# Mutating a minibinder against the restriction-modification enzyme MmeI

The site on MmeI, a type IIL restriction-modification enzyme from Actinomycetes, poses a mixed chemical problem. An exposed strand offers backbone hydrogen bonds, but a partner must also cover the hydrophobic side chains around it and accommodate charged ones nearby. Every structure and every effect on binding described here is computed, not measured.

Target sequence: VSRMAMPVPVPTGQVFSHMLGVFSDEGDAGLALLSSGIHFSWVLSQASTLETRIRYTPSDVYETFPQPSSSAKDNLTHLGSVLNETRSAIMLEHGLGLTKLYNRFHDPAVSDVDICELRGIHDRIDKATMDAYEWGDLDLEWEFQQGQQGLRYTLDREIQAEILDRLLELNHQRKRGQSLNSATS

Starting binder, 68 residues: RIYFIMLSEDGKEIIIEILDNGNKTTYRFPVDVEDIDEAQKSIAEALKKIGIDPEKFNIAQMIHNALQ

Folding the sequences together gives this model.
Amino acid sequence: VSRMAMPVPVPTGQVFSHMLGVFSDEGDAGLALLSSGIHFSWVLSQASTLETRIRYTPSDVYETFPQPSSSAKDNLTHLGSVLNETRSAIMLEHGLGLTKLYNRFHDPAVSDVDICELRGIHDRIDKATMDAYEWGDLDLEWEFQQGQQGLRYTLDREIQAEILDRLLELNHQRKRGQSLNSATS
Amino acid sequence: RIYFIMLSEDGKEIIIEILDNGNKTTYRFPVDVEDIDEAQKSIAEALKKIGIDPEKFNIAQMIHNALQ
Repeated sequence: VSRMAMPVPVPTGQVFSHMLGVFSDEGDAGLALLSSGIHFSWVLSQASTLETRIRYTPSDVYETFPQPSSSAKDNLTHLGSVLNETRSAIMLEHGLGLTKLYNRFHDPAVSDVDICELRGIHDRIDKATMDAYEWGDLDLEWEFQQGQQGLRYTLDREIQAEILDRLLELNHQRKRGQSLNSATS
Repeated sequence: RIYFIMLSEDGKEIIIEILDNGNKTTYRFPVDVEDIDEAQKSIAEALKKIGIDPEKFNIAQMIHNALQ
């Protein structure tokens, strides 16, 4: 069964938003990657905004996102499974949807054991995602950070900026490599 | 394969985009519903029409839960 990813915050109080869900046949590795702070840094860079709402479209964000190699994603599969099972259990136990779950996740006053465990799972996903890009040289730090999307538990700003720079360079290198290959064939 | 299941900004269409190895297929299904339970049914019907088992994603239930 494919897993739902929510790469952007769902606005509270809206019944029918323009983005309902992102699902991957690559299973739990896709869920982990799209749920990572690495992907979120790319979303913030590439998605358009209307006032403060992020507009995630496949063409602007997903299709431009340079992913790690498919062989490097094995550890992400396990963590994606853990993420899906853990958040599903919390949502079922407390009658929450994803929006209310992540409102609690991003609230520093919430220290419930299950929410703290969920934050830890996301920390592990971020580390495994960086390893998949071979960027284990960065020491990750997480914080409750005030941004345009409100307060969020996420990677600290300097790390986000460095990740974005590396993602942009990776796209440039792959585009240059594609041009060189075409010229030599 | 990755699936994007979206509601249009005016709320009148279900949009399903499928990305598979650089190929993108887009399906649009009109909807005329105002509540979340009918939206779930409409998404399930749209998936069936394109040959995808709605239970594959369990999306109608998760979207319902997300809007709580």

The binder's first strand pairs with the target between His18 and Asp25, and binder Phe4 rests against target Val22, Tyr56, Pro58 and Tyr62. Each mutant is compared with the reference, the best design so far. Residues belong to the binder unless marked as the target's.

## E55P

With E55P, predicted binding stays about where it was. Glu55, in a loop, only grazes target Val1, whereas proline lies against target Phe23. The pose shifts, and the salt bridge to target Asp25 passes from Lys56 to Arg1. These changes may offset one another, and the starting design remains the reference.

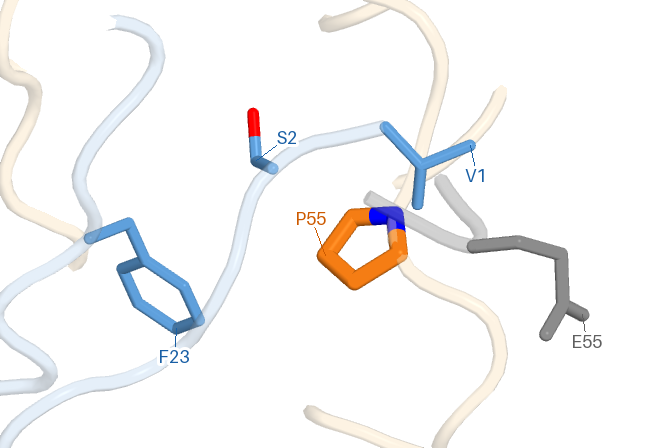
E55P near target Val1 and Phe23, with the old binder laid onto the new pose, the old side chain gray, the new one orange and target residues blue. Throughout, dashed lines are the polar contacts of just the one model drawn; the text counts only contacts that most of the models share.

## G11L + I18V + L19I

The complex bearing G11L + I18V + L19I is likely much tighter than the reference. Gly11 has no steady contact, while leucine in this loop packs against target His18. Position 18 stays out of the interface, and Ile19 meets target Tyr62 and Glu63 as leucine did. In the shifted pose, Ile43 reaches target Leu20, although Lys56 loses its salt bridge and Glu17 nears the like-charged target Glu63. Extra buried surface could explain the gain, but no mutation is isolated. All three are carried forward.

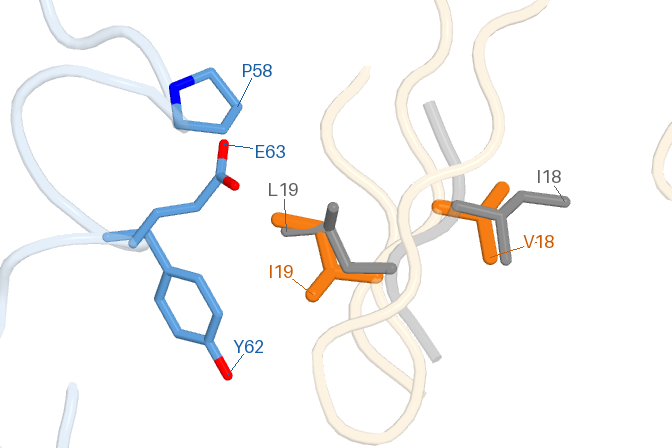
L19I and I18V, shown with target Pro58, Tyr62 and Glu63.

## F4Y

F4Y greatly weakens predicted binding. Phe4 sits on the first strand among target Val22, Tyr56, Pro58 and Tyr62, and with tyrosine the binder cannot be placed reliably. This largely nonpolar pocket may lack room or a hydrogen-bond partner for the added hydroxyl.

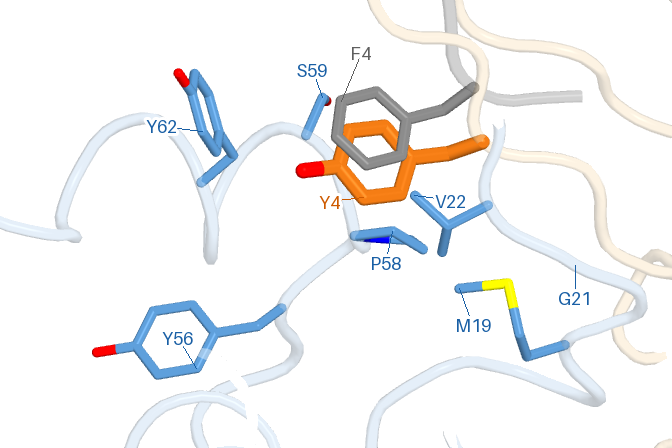
F4Y among target Val22, Tyr56, Pro58 and Tyr62.

## F4I

With F4I, binding is expected to fall sharply. Isoleucine keeps target Val22, Pro58 and Tyr62 and adds target Met19, but no longer reaches target Tyr56. Both substitutions suggest that the pocket favors the size and flat shape of a plain phenyl ring, so Phe4 stays.

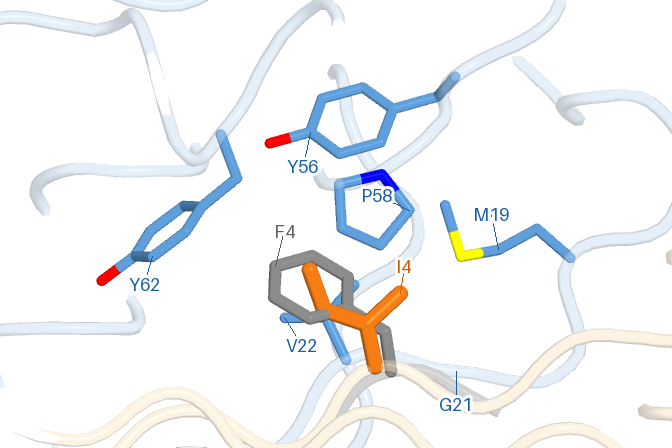
F4I with target Met19, Val22, Tyr56, Pro58 and Tyr62.

## L67S

Predicted binding goes down with L67S. Leucine and serine, at the end of the second helix, both merely brush target Arg53, so the contacts do not explain the loss.

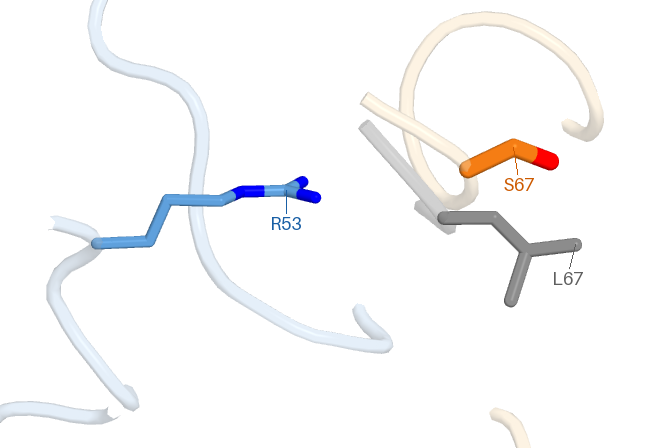
L67S beside target Arg53.

## K24P + L67M + Q68F

The complex with K24P + L67M + Q68F is likely looser than the reference. Proline still touches target Glu63 but cannot form the salt bridge that Lys24 makes, and prolines generally disturb strands. Met67 has no steady contact. Phe68 grazes target Thr99 and lacks the backbone hydrogen bond from Gln68 to target Arg53. Either lost polar contact could contribute, and none of the mutations is kept.

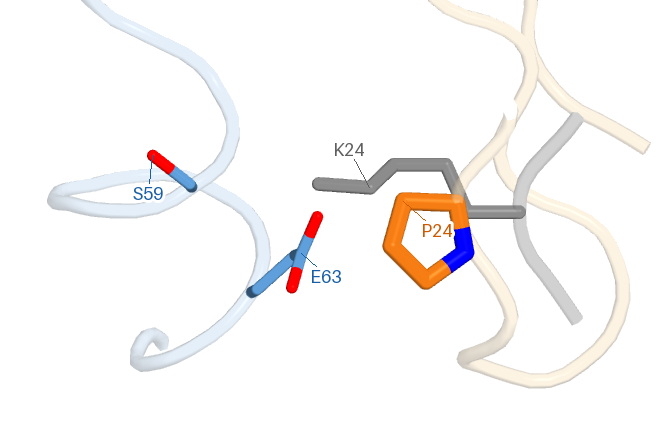
K24P near target Ser59 and Glu63.

## Y3W + L7D + I14A

Y3W + L7D + I14A severely weakens modelled binding, leaving no dependable pose. In the reference, Tyr3 pairs with and packs against target Phe23. Leu7 bonds to the backbone of target His18 and covers that residue and target Leu20, which Ile14 lightly touches. A carboxylate beside that leucine is a plausible culprit, but the bulkier ring or the shortened side chain could also be responsible.

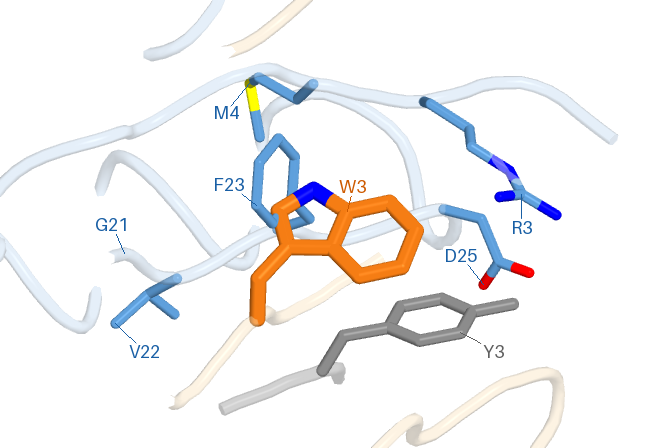
Y3W near target Phe23 and Asp25, with the mutant laid onto the earlier design's pose.

## A66I

With A66I, binding is expected to drop steeply. Ala66, on the second helix, packs against target His18, Met19 and Leu20 and makes a backbone hydrogen bond to the histidine. Isoleucine keeps the packing but loses that bond, and Gln68 loses its bond to target Arg53. The branched side chain probably prevents the helix end from approaching closely enough.

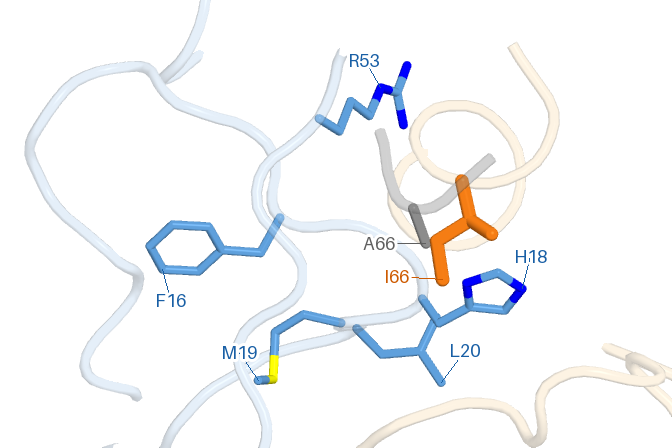
A66I against target His18, Met19 and Leu20, with target Arg53 also drawn.

## R1L + E9Q + A66G

Predicted binding goes far down with R1L + E9Q + A66G. Leu1 keeps backbone pairing with target Asp25 but gives up arginine's salt bridge. Gln9 hydrogen-bonds to target Ser17, where glutamate only skimmed target His18 and Arg55. Gly66 trades alanine's contacts for a backbone bond to target Thr99. The pose moves, and Ile5, Leu7 and Leu11 lose packing on target Leu20 or His18. Alanine may be the right size at position 66, though glycine is not tested alone.

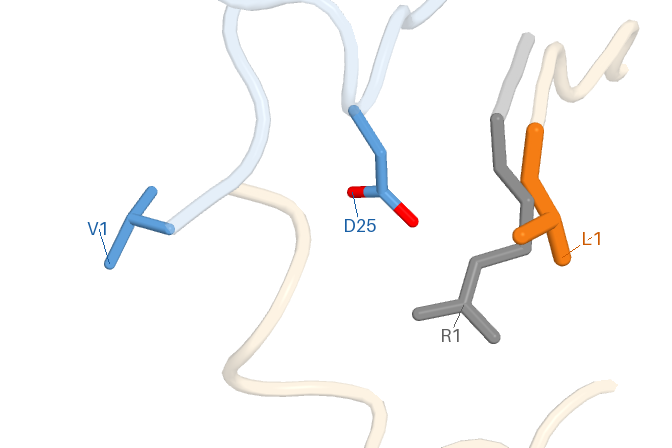
R1L beside target Val1 and Asp25.

## L67A

The L67A complex is likely looser than the reference. Alanine loses leucine's faint contact with target Arg53. Neighboring Ala66 also loses its bond to target His18 and its packing there and on target Leu20. Since serine also lowers predicted binding, Leu67 may act indirectly by holding the helix end in position.

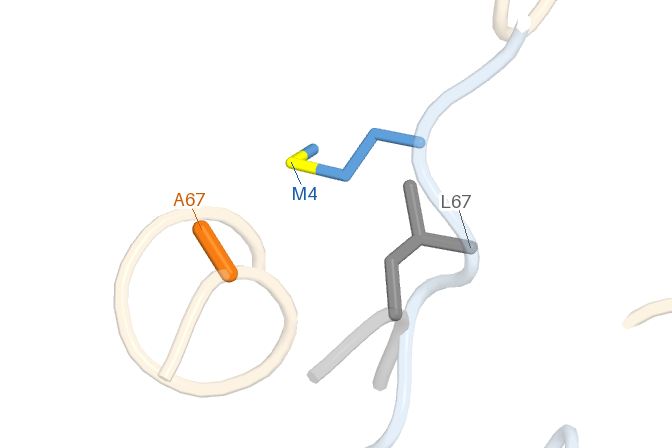
L67A with target Met4, the old binder laid onto the new pose.

## I63K

I63K greatly weakens predicted binding. Ile63, on the second helix, makes only glancing contact with target Leu20, yet the lysine mutant has no reliable placement. That small contact hardly accounts for the loss, and the charge may instead disrupt the binder's own hydrophobic packing.

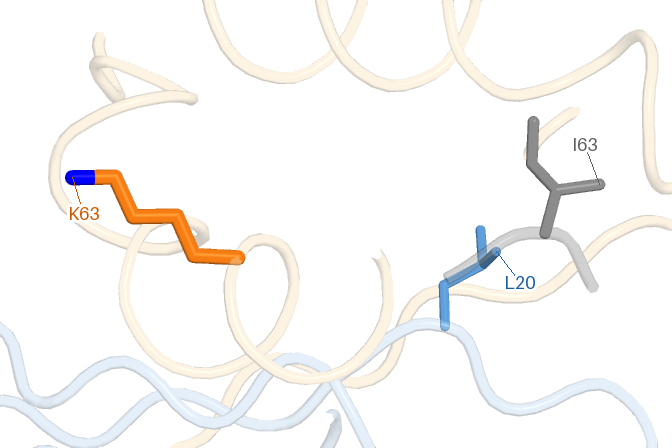
I63K near target Leu20, with the mutant laid onto the earlier design's pose.

## L7M

With L7M, binding is expected to decrease markedly. Methionine retains the backbone bond to target His18 and the contact with target Leu20, but stops packing on the histidine. As the pose shifts, Leu11 also leaves target His18 and Ile5 leaves target Leu20. Leucine's branched shape appears to seat this end of the strand better than a flexible chain does.

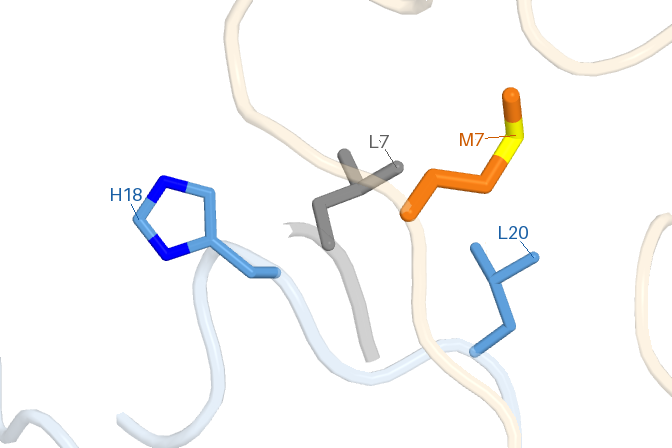
L7M beside target His18 and Leu20.

## M62T

Predicted binding goes down substantially with M62T. Met62 extends from the second helix onto target Leu20, which the shorter threonine hardly reaches. Leu11 and Ala66 lose their contacts with target His18 as well. A long nonpolar side chain seems to help anchor this helix.

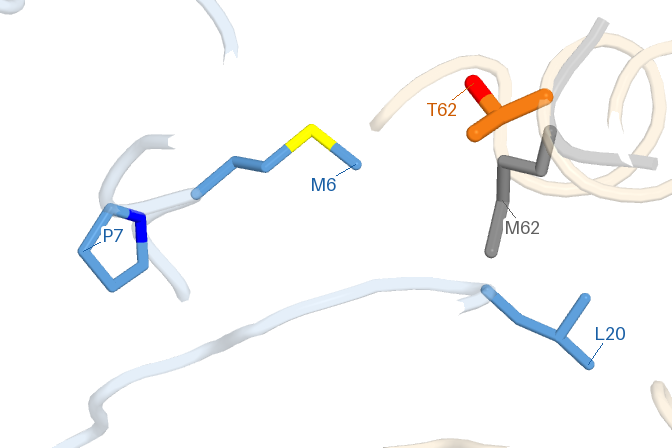
M62T near target Met6, Pro7 and Leu20.

## S8V

The S8V complex is likely far looser than the reference. Ser8, in the loop after the first strand, just touches target His18, whereas valine packs against it. The pose changes, Leu7 and Leu11 lose that histidine, and Ile5 loses target Leu20. The new contact apparently displaces more useful ones.

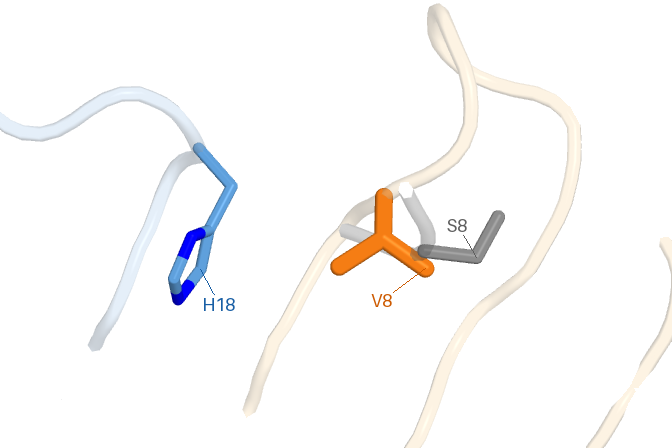
S8V beside target His18.

## I19F + I43K + Q68W

I19F + I43K + Q68W strongly weakens modelled binding. Phe19 adds target Pro58 to isoleucine's contacts with target Tyr62 and Glu63. However, Lys43 abandons the first helix's packing on target Leu20, and Trp68 loses the bond to target Arg53. The pose shifts, drawing Leu7 and Leu11 off target His18. The effects cannot be separated, and the reference is unchanged.

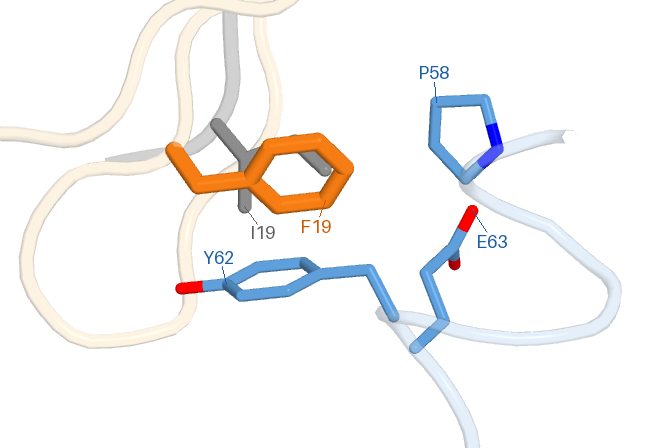
I19F with target Pro58, Tyr62 and Glu63.

## Q61E

With Q61E, binding is expected to increase greatly. Gln61, on the second helix, has no steady contact, while glutamate packs against target Thr99. Attraction to nearby target Lys100 might help, although no salt bridge appears. Elsewhere, Arg1 packs less on target Asp25 but gains a backbone hydrogen bond to target Asp28, and Ile2 gains target Gly30 and Leu34. The mutation is kept.

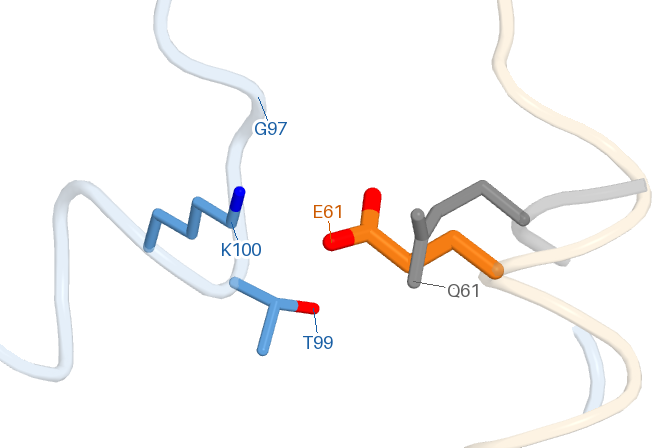
Q61E with target Gly97, Thr99 and Lys100.

## The resulting complex

The best design carries G11L + I18V + L19I + Q61E. Its modelled interface is confident, and its predicted binding is far stronger than that of the starting binder.

Final sequence: RIYFIMLSEDLKEIIIEVIDNGNKTTYRFPVDVEDIDEAQKSIAEALKKIGIDPEKFNIAEMIHNALQ

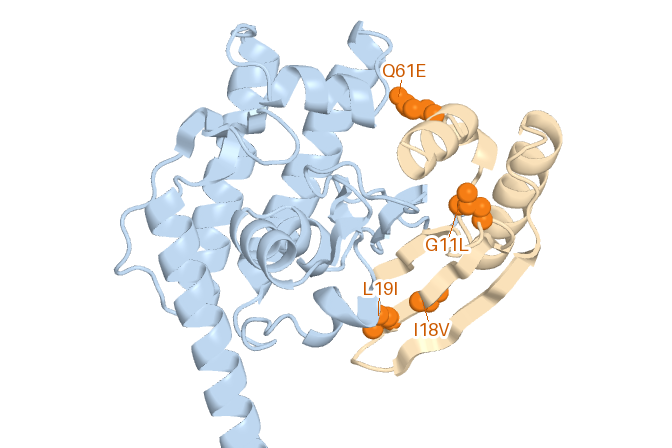
The whole final complex, with the target pale blue, the binder pale orange and side chains that differ from the start as orange spheres.

## What this target wants from a binder

The predictions favor a strand that pairs with the target backbone through positions 1, 3, 5 and 7, with phenylalanine at 4 in the pocket formed by target Val22, Tyr56, Pro58 and Tyr62. Around target His18 and Leu20, they favor leucine at 7, a small serine at 8, methionine at 62 and alanine at 66, supported by hydrophobic Ile63 and Leu67. Ile5 and Ile43 also cover target Leu20.

At the margins, glutamate is favored at 61. The best model also has salt bridges from Glu9 to target Arg55 and from Lys24 to target Glu63, though neither is tested alone. Leu11, Val18 and Ile19 are supported only as a set, and Leu11's contact with target His18 does not persist in the final model.

The predictions argue against reshaping Phe4 or Leu7, adding branched bulk at 8 or 66, shortening 62 or 67, and placing lysine at 63. Even a new hydrophobic contact can lower predicted binding when it unseats its neighbors.